The target was a DsrE/DsrF-like family protein from Micrococcaceae. Its site combined one face of a helix with neighbouring strands and loops, presenting nonpolar side chains interspersed with polar and charged ones.

Target sequence: MTWRLLLHLAGPGTEPFPDVATALQVARNAHERMSDTIVEVIVQGPSVSQLAADGKHAPDIAALHGIPGICITACANSLHAAGLAPDALVEGVAVVPAAIAHLAQRQHDGAAYVRL

Starting design, a 66-residue minibinder: NDPRMRYFIYVKYKDGRPEAVGVLSKDKDSSIRDLEDEYGVEIVAFLKDEEFARIIAYELHDARVR

Predicted structure:
């Protein structure tokens, strides 16, 4: 049975708060150590800008999309606030209207939640 | 394996920076707020599986501390 782990990145993405690099490291390492899991990184707030295709994290994000069972989801409301169109994100990043509603639905469906 | 046990992942802060990440093994009816107040920590996850909780806590520690 496939199990889903939600990693919620909701902070500003500046020291001492975690950023996209933190989220990718945890996702990769946890997925390697836990069999039969889907690890979903949900990005909300100012850190959504770190998912830009022309940003410094783009190669690392693209590498994660090559790993079955790791996915990244961005909050559309946060992208709008950051002035970033969905098509400006690294290919493969999913977009949902609102992170909170998405998190609630995932947990209702049995996912585990971790706040980064 | 005690079916009443739950595994709470916590972050302890010092001067606004994460200093430690660990696991509290407590009864499923434990209050998160009471645990946070008692141990001076932030609870960031709540799991039934001890092995998964400890793996996640280890990776959070490695990524967040220092």
């Amino acid at each position: 049975m496939t199990w889903r782990l939600l990693l919620h990145l909701a902070g500003p993405g500046t020291e001492p708060f975690p950023d996209v690099a933190t989220a990718l490291q945890v996702a990769r390492n946890a997925h390697e150590r836990m069999s039969d899991t889907i690890v979903e990184v949900i990005v909300q707030g100012p850190s959504v800008s770190q998912l830009a295709a022309d940003g410094k994290h783009a190669p690392d994000i693209a590498a994660l999309h090559g790993i079955p069972g790791i996915c990244i989801t961005a909050c559309a409301n946060s992208l709008h606030a950051a002035g970033l169109a969905p098509d400006a994100l690294v290919e493969g990043v999913a977009v949902v209207p609102a992170a909170i509603a998405h998190l609630a639905q995932r947990q209702h469906d049995g996912a585990a939640y971790v706040r980064l | 394996n005690d079916p009443r046990m739950r595994y709470f992942i916590y972050v302890k802060y010092k001067d606004g920076r994460p200093e430690a990440v660990g696991v509290l093994s407590k009864d499923k009816d434990s209050s998160i707020r009471d645990l946070e107040d008692e141990y001076g920590v932030e609870i960031v996850a709540f799991l039934k599986d001890e092995e998964f909780a400890r793996i996640i806590a280890y990776e959070l520690h490695d990524a967040r501390v220092r």

All structures and outcomes described here were computed predictions, and none was measured in a laboratory.

In the starting design, the binder's third strand lay against target Val114 and Arg115, with a backbone-to-backbone hydrogen bond joining binder Val44 to the arginine. The binder's second helix ran from target Trp3 and Met34, along the target helix, to Pro18. Binder Arg17, on the second strand, formed a salt bridge with target Glu15 and rested against Pro16. Each mutant was made from, and compared with, the best design up to that point, termed the template.

Alanine in place of binder Arg64 was predicted to cause a large loss in affinity. The arginine, near the end of the second helix, had rested against target Pro18, whereas the mutant could not be placed reliably on the target. A methyl group was probably too short to reach that loop.

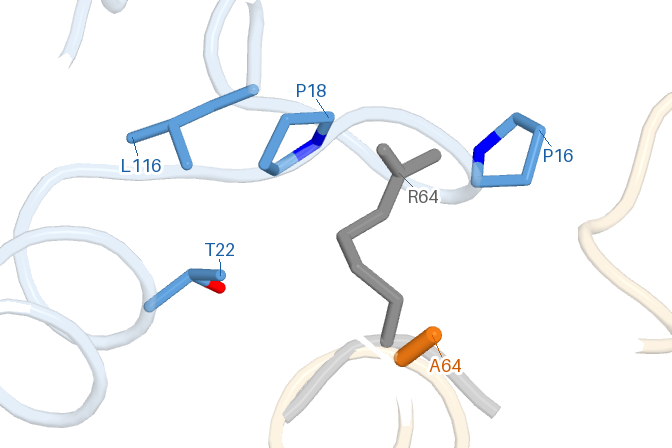
Alanine (orange) in place of binder Arg64 (gray), superimposed on the template's pose, with target Pro16, Pro18, Thr22 and Leu116 in blue. In every panel, a dashed line is a polar contact in that particular model; the description keeps to bonds found in a majority of the models.

When aspartate in place of Ile55, serine in place of Asp62 and leucine in place of Ala63 were introduced into the template's second helix, predicted binding declined sharply. Ile55 had lain against target Arg33 and Met34, while Asp62 had hydrogen-bonded to target Gln25, which Ala63 also touched. No dependable complex emerged. Putting a charge beside methionine may have been costly, but the three effects could not be separated.

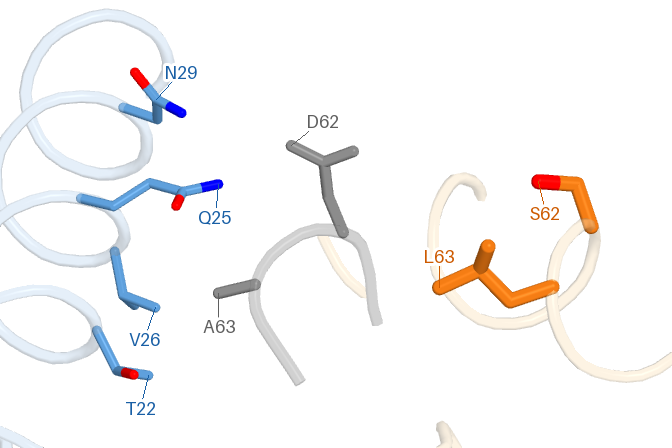
Leucine in place of binder Ala63 and serine in place of Asp62, superimposed on the template's pose, with target Thr22, Gln25, Val26 and Asn29.

The mutant with glutamine in place of Glu42, leucine in place of Ala45 and tyrosine in place of Ile55 was modelled as a far worse binder than the template. On the third strand, Glu42 had formed a salt bridge with target Arg115, and Ala45 had sat against target Val114. The mutant's binding mode was uncertain. Loss of the charge pair, or crowding by either larger side chain, could have contributed.

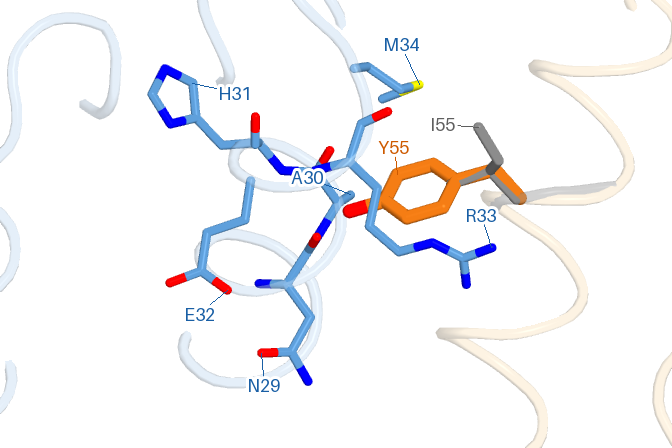
Tyrosine in place of binder Ile55, superimposed on the template's pose, with target residues Asn29 through Met34.

With tyrosine in place of binder Leu60, computed binding deteriorated greatly. This helical leucine had made a nonpolar contact with target Val26, and the mutant found no convincing position on the target. The longer, rigid ring and its hydroxyl may have fitted poorly in a space suited to leucine.

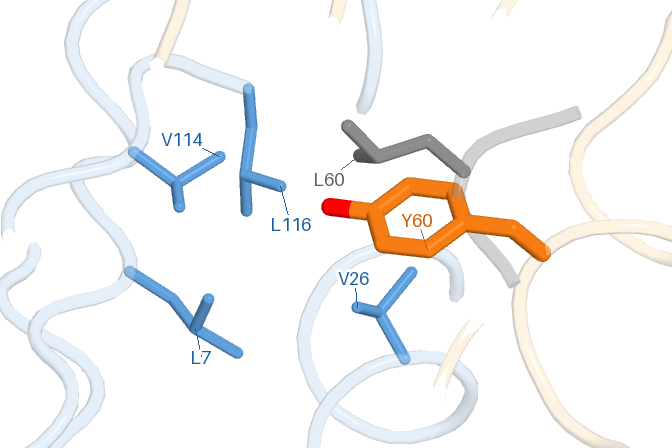
Tyrosine in place of binder Leu60, superimposed on the template's pose, with target Leu7, Val26, Val114 and Leu116.

Lysine in place of binder Arg64 gave a large expected loss in affinity. No trustworthy arrangement showed whether the contact with target Pro18 survived. Because lysine retained the positive charge, the result suggested that shape mattered, perhaps because the flat end of arginine covered a proline ring better.

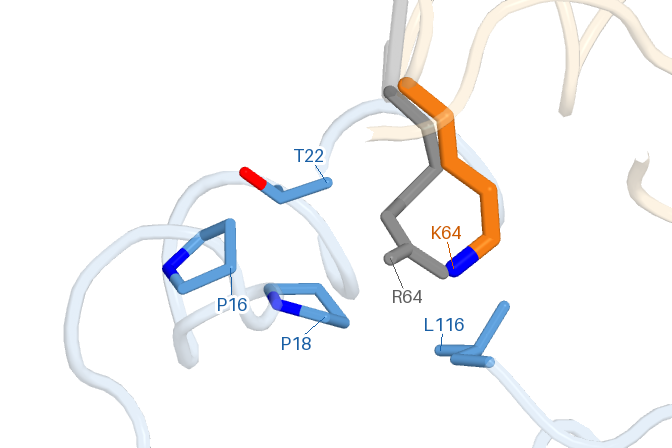
Lysine in place of binder Arg64, with target Pro16, Pro18, Thr22 and Leu116.

When tyrosine was introduced in place of binder Arg64, predicted binding improved. Tyrosine kept the contact with target Pro18 and also reached Thr22 and Leu116, although binder Ala63 eased away from target Gln25. Aromatic rings often stack well on proline, and a preference for a broad, flat group would also account for the alanine and lysine results. This mutant became the template.

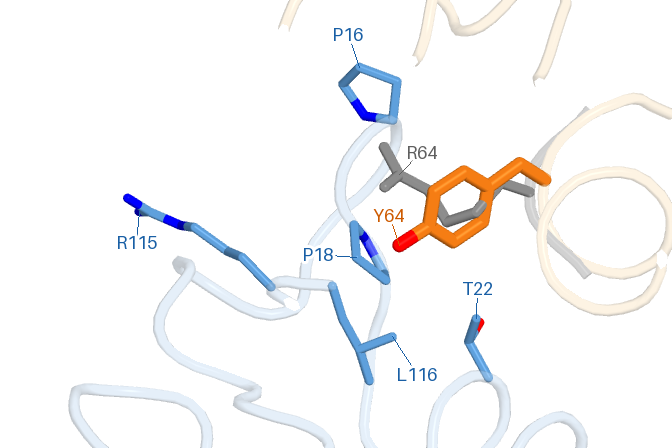
Tyrosine in place of binder Arg64, with target Pro16, Pro18, Thr22, Arg115 and Leu116.

The mutant with glutamine in place of Val44, valine in place of Phe46 and histidine in place of Ala63 was predicted to be a much poorer binder than the template. Val44 had paired with and leaned on target Arg115, whereas Phe46 had only grazed target Tyr113, and Ala63 the target helix. The new contacts could not be assigned. Glutamine favors strands less than valine does, and histidine may have crowded the helix, but neither mutation was tested alone.

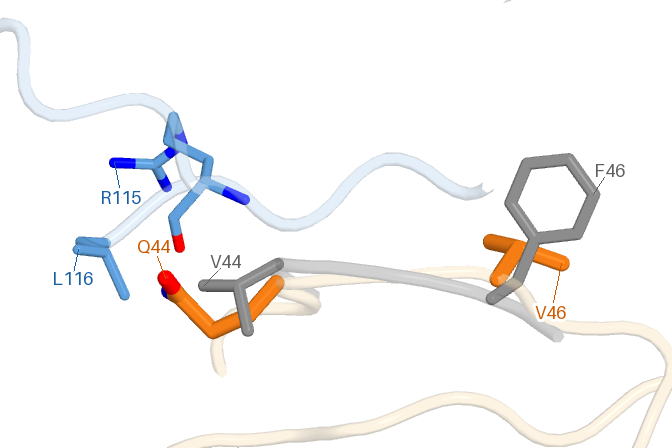
Glutamine in place of binder Val44 and valine in place of Phe46, with target Arg115 and Leu116.

With leucine in place of binder Ala45, glycine in place of Phe46 and methionine in place of Ile56, modelled binding deteriorated severely. Ala45 had met target Val114, and Ile56 had nestled against target Leu5 and Met34. The mutant yielded no credible complex. Glycine could have loosened the third strand, and either of the other mutations could have disturbed a close nonpolar fit.

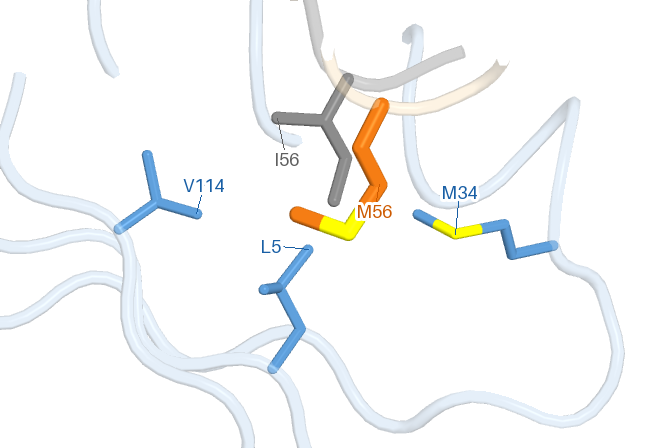
Methionine in place of binder Ile56, with target Leu5, Met34 and Val114.

Leucine in place of binder Phe52 brought a steep fall in predicted affinity. The phenylalanine, early in the second helix, had lain against target Trp3 and Met34, while the mutant's placement was unresolved. Leucine was also hydrophobic, so the missing property may have been reach or a flat face.

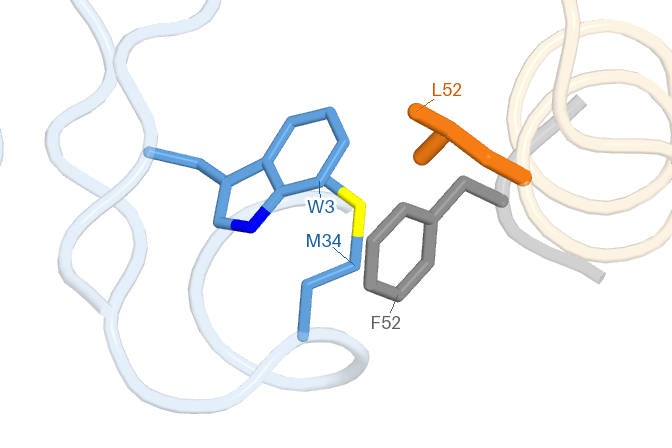
Leucine in place of binder Phe52, with target Trp3 and Met34.

When arginine was introduced in place of binder Leu60, computed binding declined drastically. Leucine had covered target Val26, and no reliable interface was obtained with arginine. Burying a charge there was probably unfavorable, and together with the tyrosine result this pointed to a need for a compact, nonpolar side chain.

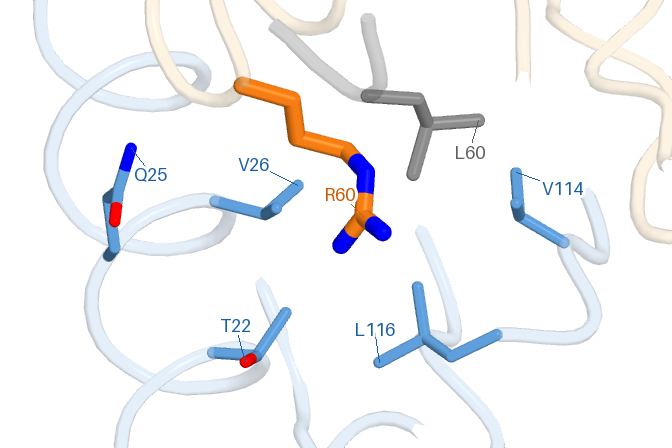
Arginine in place of binder Leu60, superimposed on the template's pose, with target Thr22, Gln25, Val26, Val114 and Leu116.

The mutant with glycine in place of Ala63 was expected to bind far less well than the template. Alanine had only brushed target Thr22, Gln25 and Val26, yet the mutant had no well-defined binding mode. Such light contacts did not explain the loss, which may instead have reflected glycine's tendency to destabilize helices.

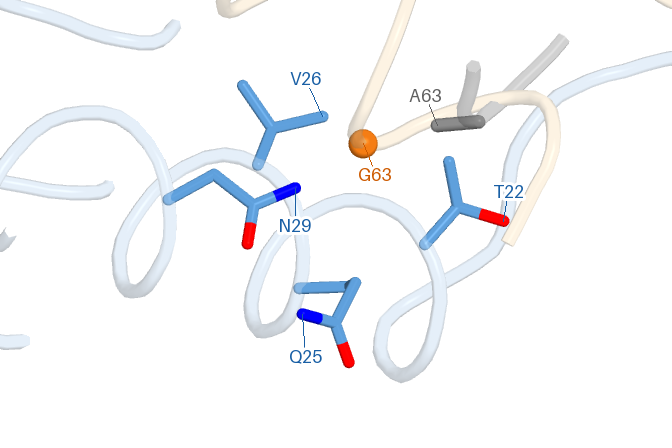
Glycine in place of binder Ala63, with target Thr22, Gln25, Val26 and Asn29.

With arginine in place of binder Phe52, predicted binding improved. Arginine lay against target Trp3 and Met34 as phenylalanine had, and binder Leu47 regained a contact with Trp3 seen in the starting design. Unlike leucine, arginine offered length and a planar end, and its charge may have added a cation–π attraction to the tryptophan. The mutation was carried forward alongside Tyr64.

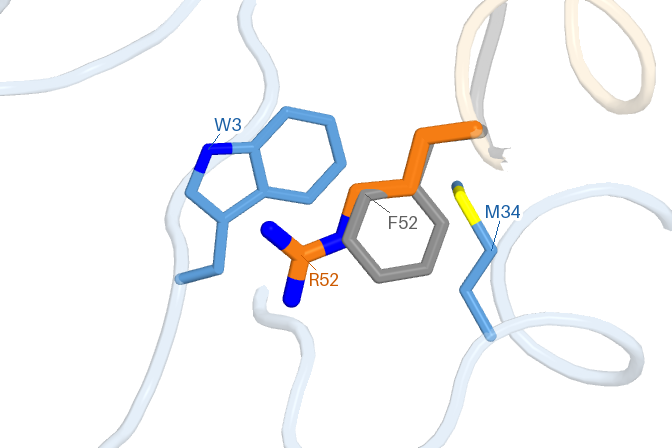
Arginine in place of binder Phe52, with target Trp3 and Met34.

Valine in place of binder Phe46, glutamate in place of Tyr58 and isoleucine in place of Glu59 together produced a gain in computed affinity. On the second helix, Glu59 had formed a salt bridge with target Arg33 and a hydrogen bond with Asn29, while Tyr58 had scarcely reached Arg33. In the mutant, Glu58 took over the salt bridge, and Ile59 settled against target Val26, Asn29, Ala30 and Arg33. Val46 only skimmed target Tyr113, and binder Asp62 lost its hydrogen bond to target Gln25. The gain plausibly came from adding nonpolar packing while preserving the charge pair, although no single mutation could be credited. All three entered the template.

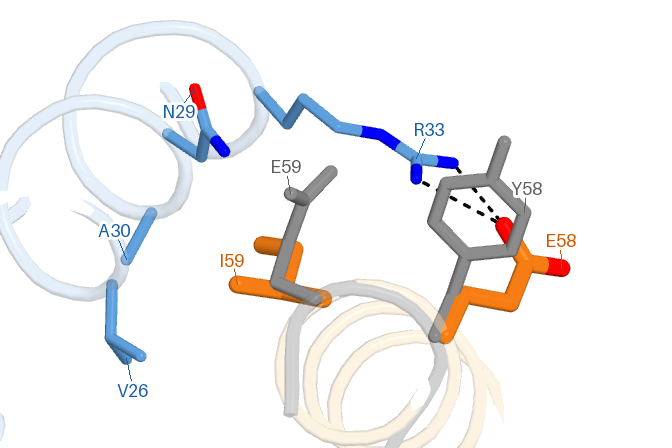
Isoleucine in place of binder Glu59 and glutamate in place of Tyr58, with target Val26, Asn29, Ala30 and Arg33.

When aspartate in place of Glu42, glutamate in place of Arg52 and tryptophan in place of Tyr64 were introduced into the template, predicted binding declined. Asp42 lacked its predecessor's marginal contact with target Arg115. Glu52 still met target Trp3 and Met34 but could offer no cation to the ring, and binder Leu47 lost its hold on Trp3. Trp64 retained target Leu116 while giving up Pro18 and Thr22. Any of these changes could have contributed, and the template was kept.

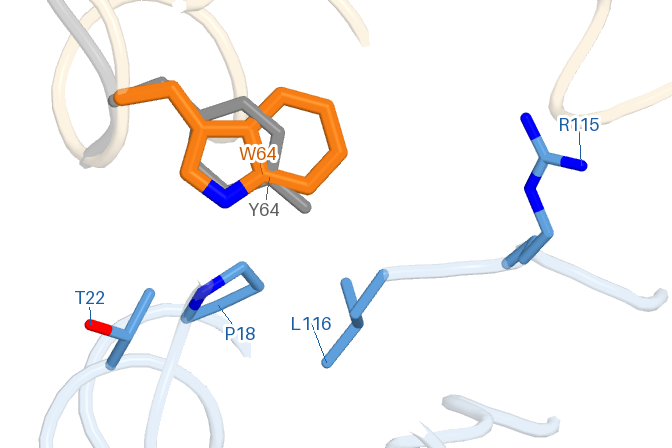
Tryptophan in place of binder Tyr64, with target Pro18, Thr22, Arg115 and Leu116.

The mutant with phenylalanine in place of Leu47 was modelled as about as good a binder as the template. From the third strand, leucine had contacted target Trp3, and the larger ring extended to Ala112 and Val114 as well. The added contacts brought no evident benefit, and the mutation was not retained.

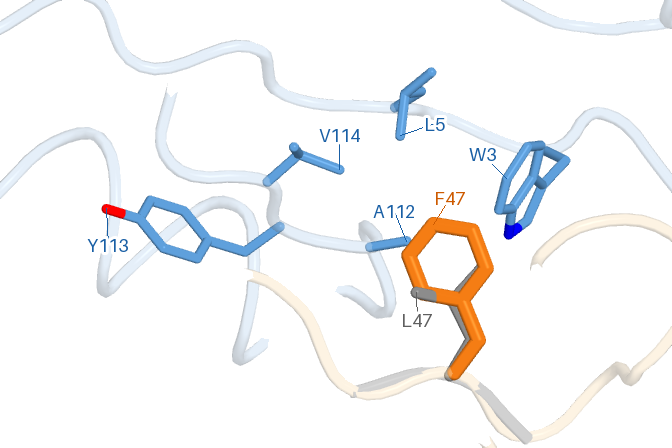
Phenylalanine in place of binder Leu47, with target Trp3, Leu5, Ala112, Tyr113 and Val114.

With valine in place of binder Ile59, expected binding persisted essentially unchanged. Valine remained against target Val26 and Asn29 but no longer reached Ala30 or Arg33, suggesting that a branched nonpolar group over the first pair was sufficient. The template kept isoleucine.

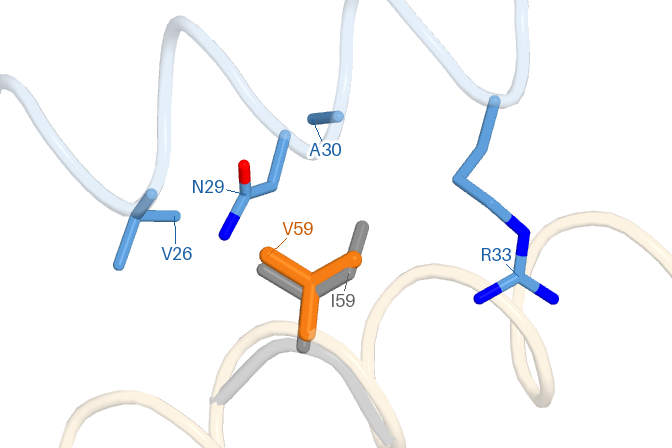
Valine in place of binder Ile59, with target Val26, Asn29, Ala30 and Arg33.

Leucine in place of binder Asp62 made no real difference to predicted affinity. Both side chains made only glancing contact with target Gln25, consistent with a peripheral position on the helix. Hydrogen bonds appeared from the backbone of binder Ile43 to target Arg115 and from binder Arg66 to Gln25, without apparent advantage. The mutation was not carried forward.

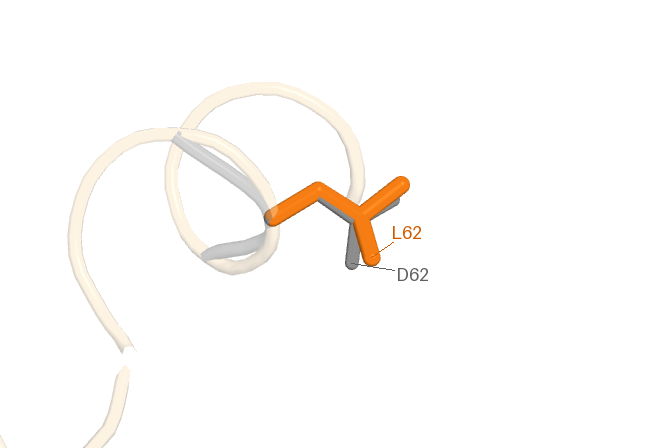
Leucine in place of binder Asp62, with no target residue near enough to be shown.

The best design overall carried valine in place of Phe46, arginine in place of Phe52, glutamate in place of Tyr58, isoleucine in place of Glu59 and tyrosine in place of Arg64. It was predicted to bind far better than the starting design, and its interface was modelled with confidence.

Final sequence: NDPRMRYFIYVKYKDGRPEAVGVLSKDKDSSIRDLEDEYGVEIVAVLKDEERARIIAEILHDAYVR

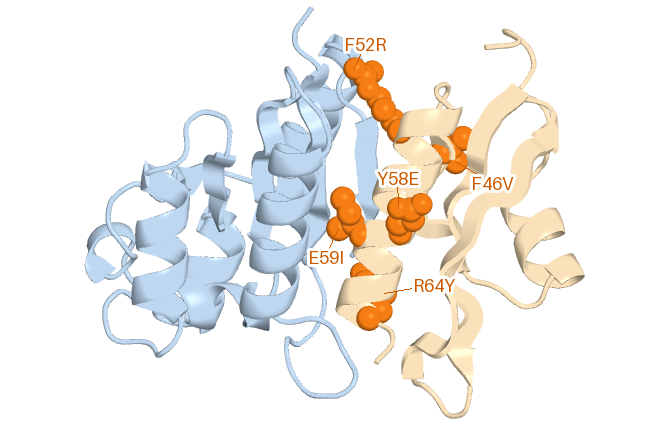
The final complex, with the target in pale blue, the binder in pale orange and the side chains that differed from the starting design as orange spheres.

Taken together, the predictions favored a binder whose second helix covered the target's nonpolar surface and carried a flat side chain near each end: arginine at position 52 against target Trp3 and Met34, and tyrosine at position 64 against target Pro18, Thr22 and Leu116. Single mutations supported both choices. Between them, the favored side chains were aliphatic, with binder Ile55 and Ile56 around target Met34, and with Leu60 and either isoleucine or valine at position 59 over target Val26. Salt bridges flanked this surface, joining binder Glu58 to target Arg33 and binder Arg17 to target Glu15, although neither was tested in isolation. On the binder's third strand, Val44 paired with the backbone of target Arg115, Ala45 fitted against target Val114, and position 47 accepted leucine or phenylalanine beside target Trp3.

The predictions disfavored alanine or lysine at binder position 64, leucine at 52, tyrosine or arginine at 60, and glycine at 63. Larger side chains at 45 and 63, and replacements for Val44, Ile55 or Ile56, were disfavored on weaker evidence, having appeared only in combination with other mutations.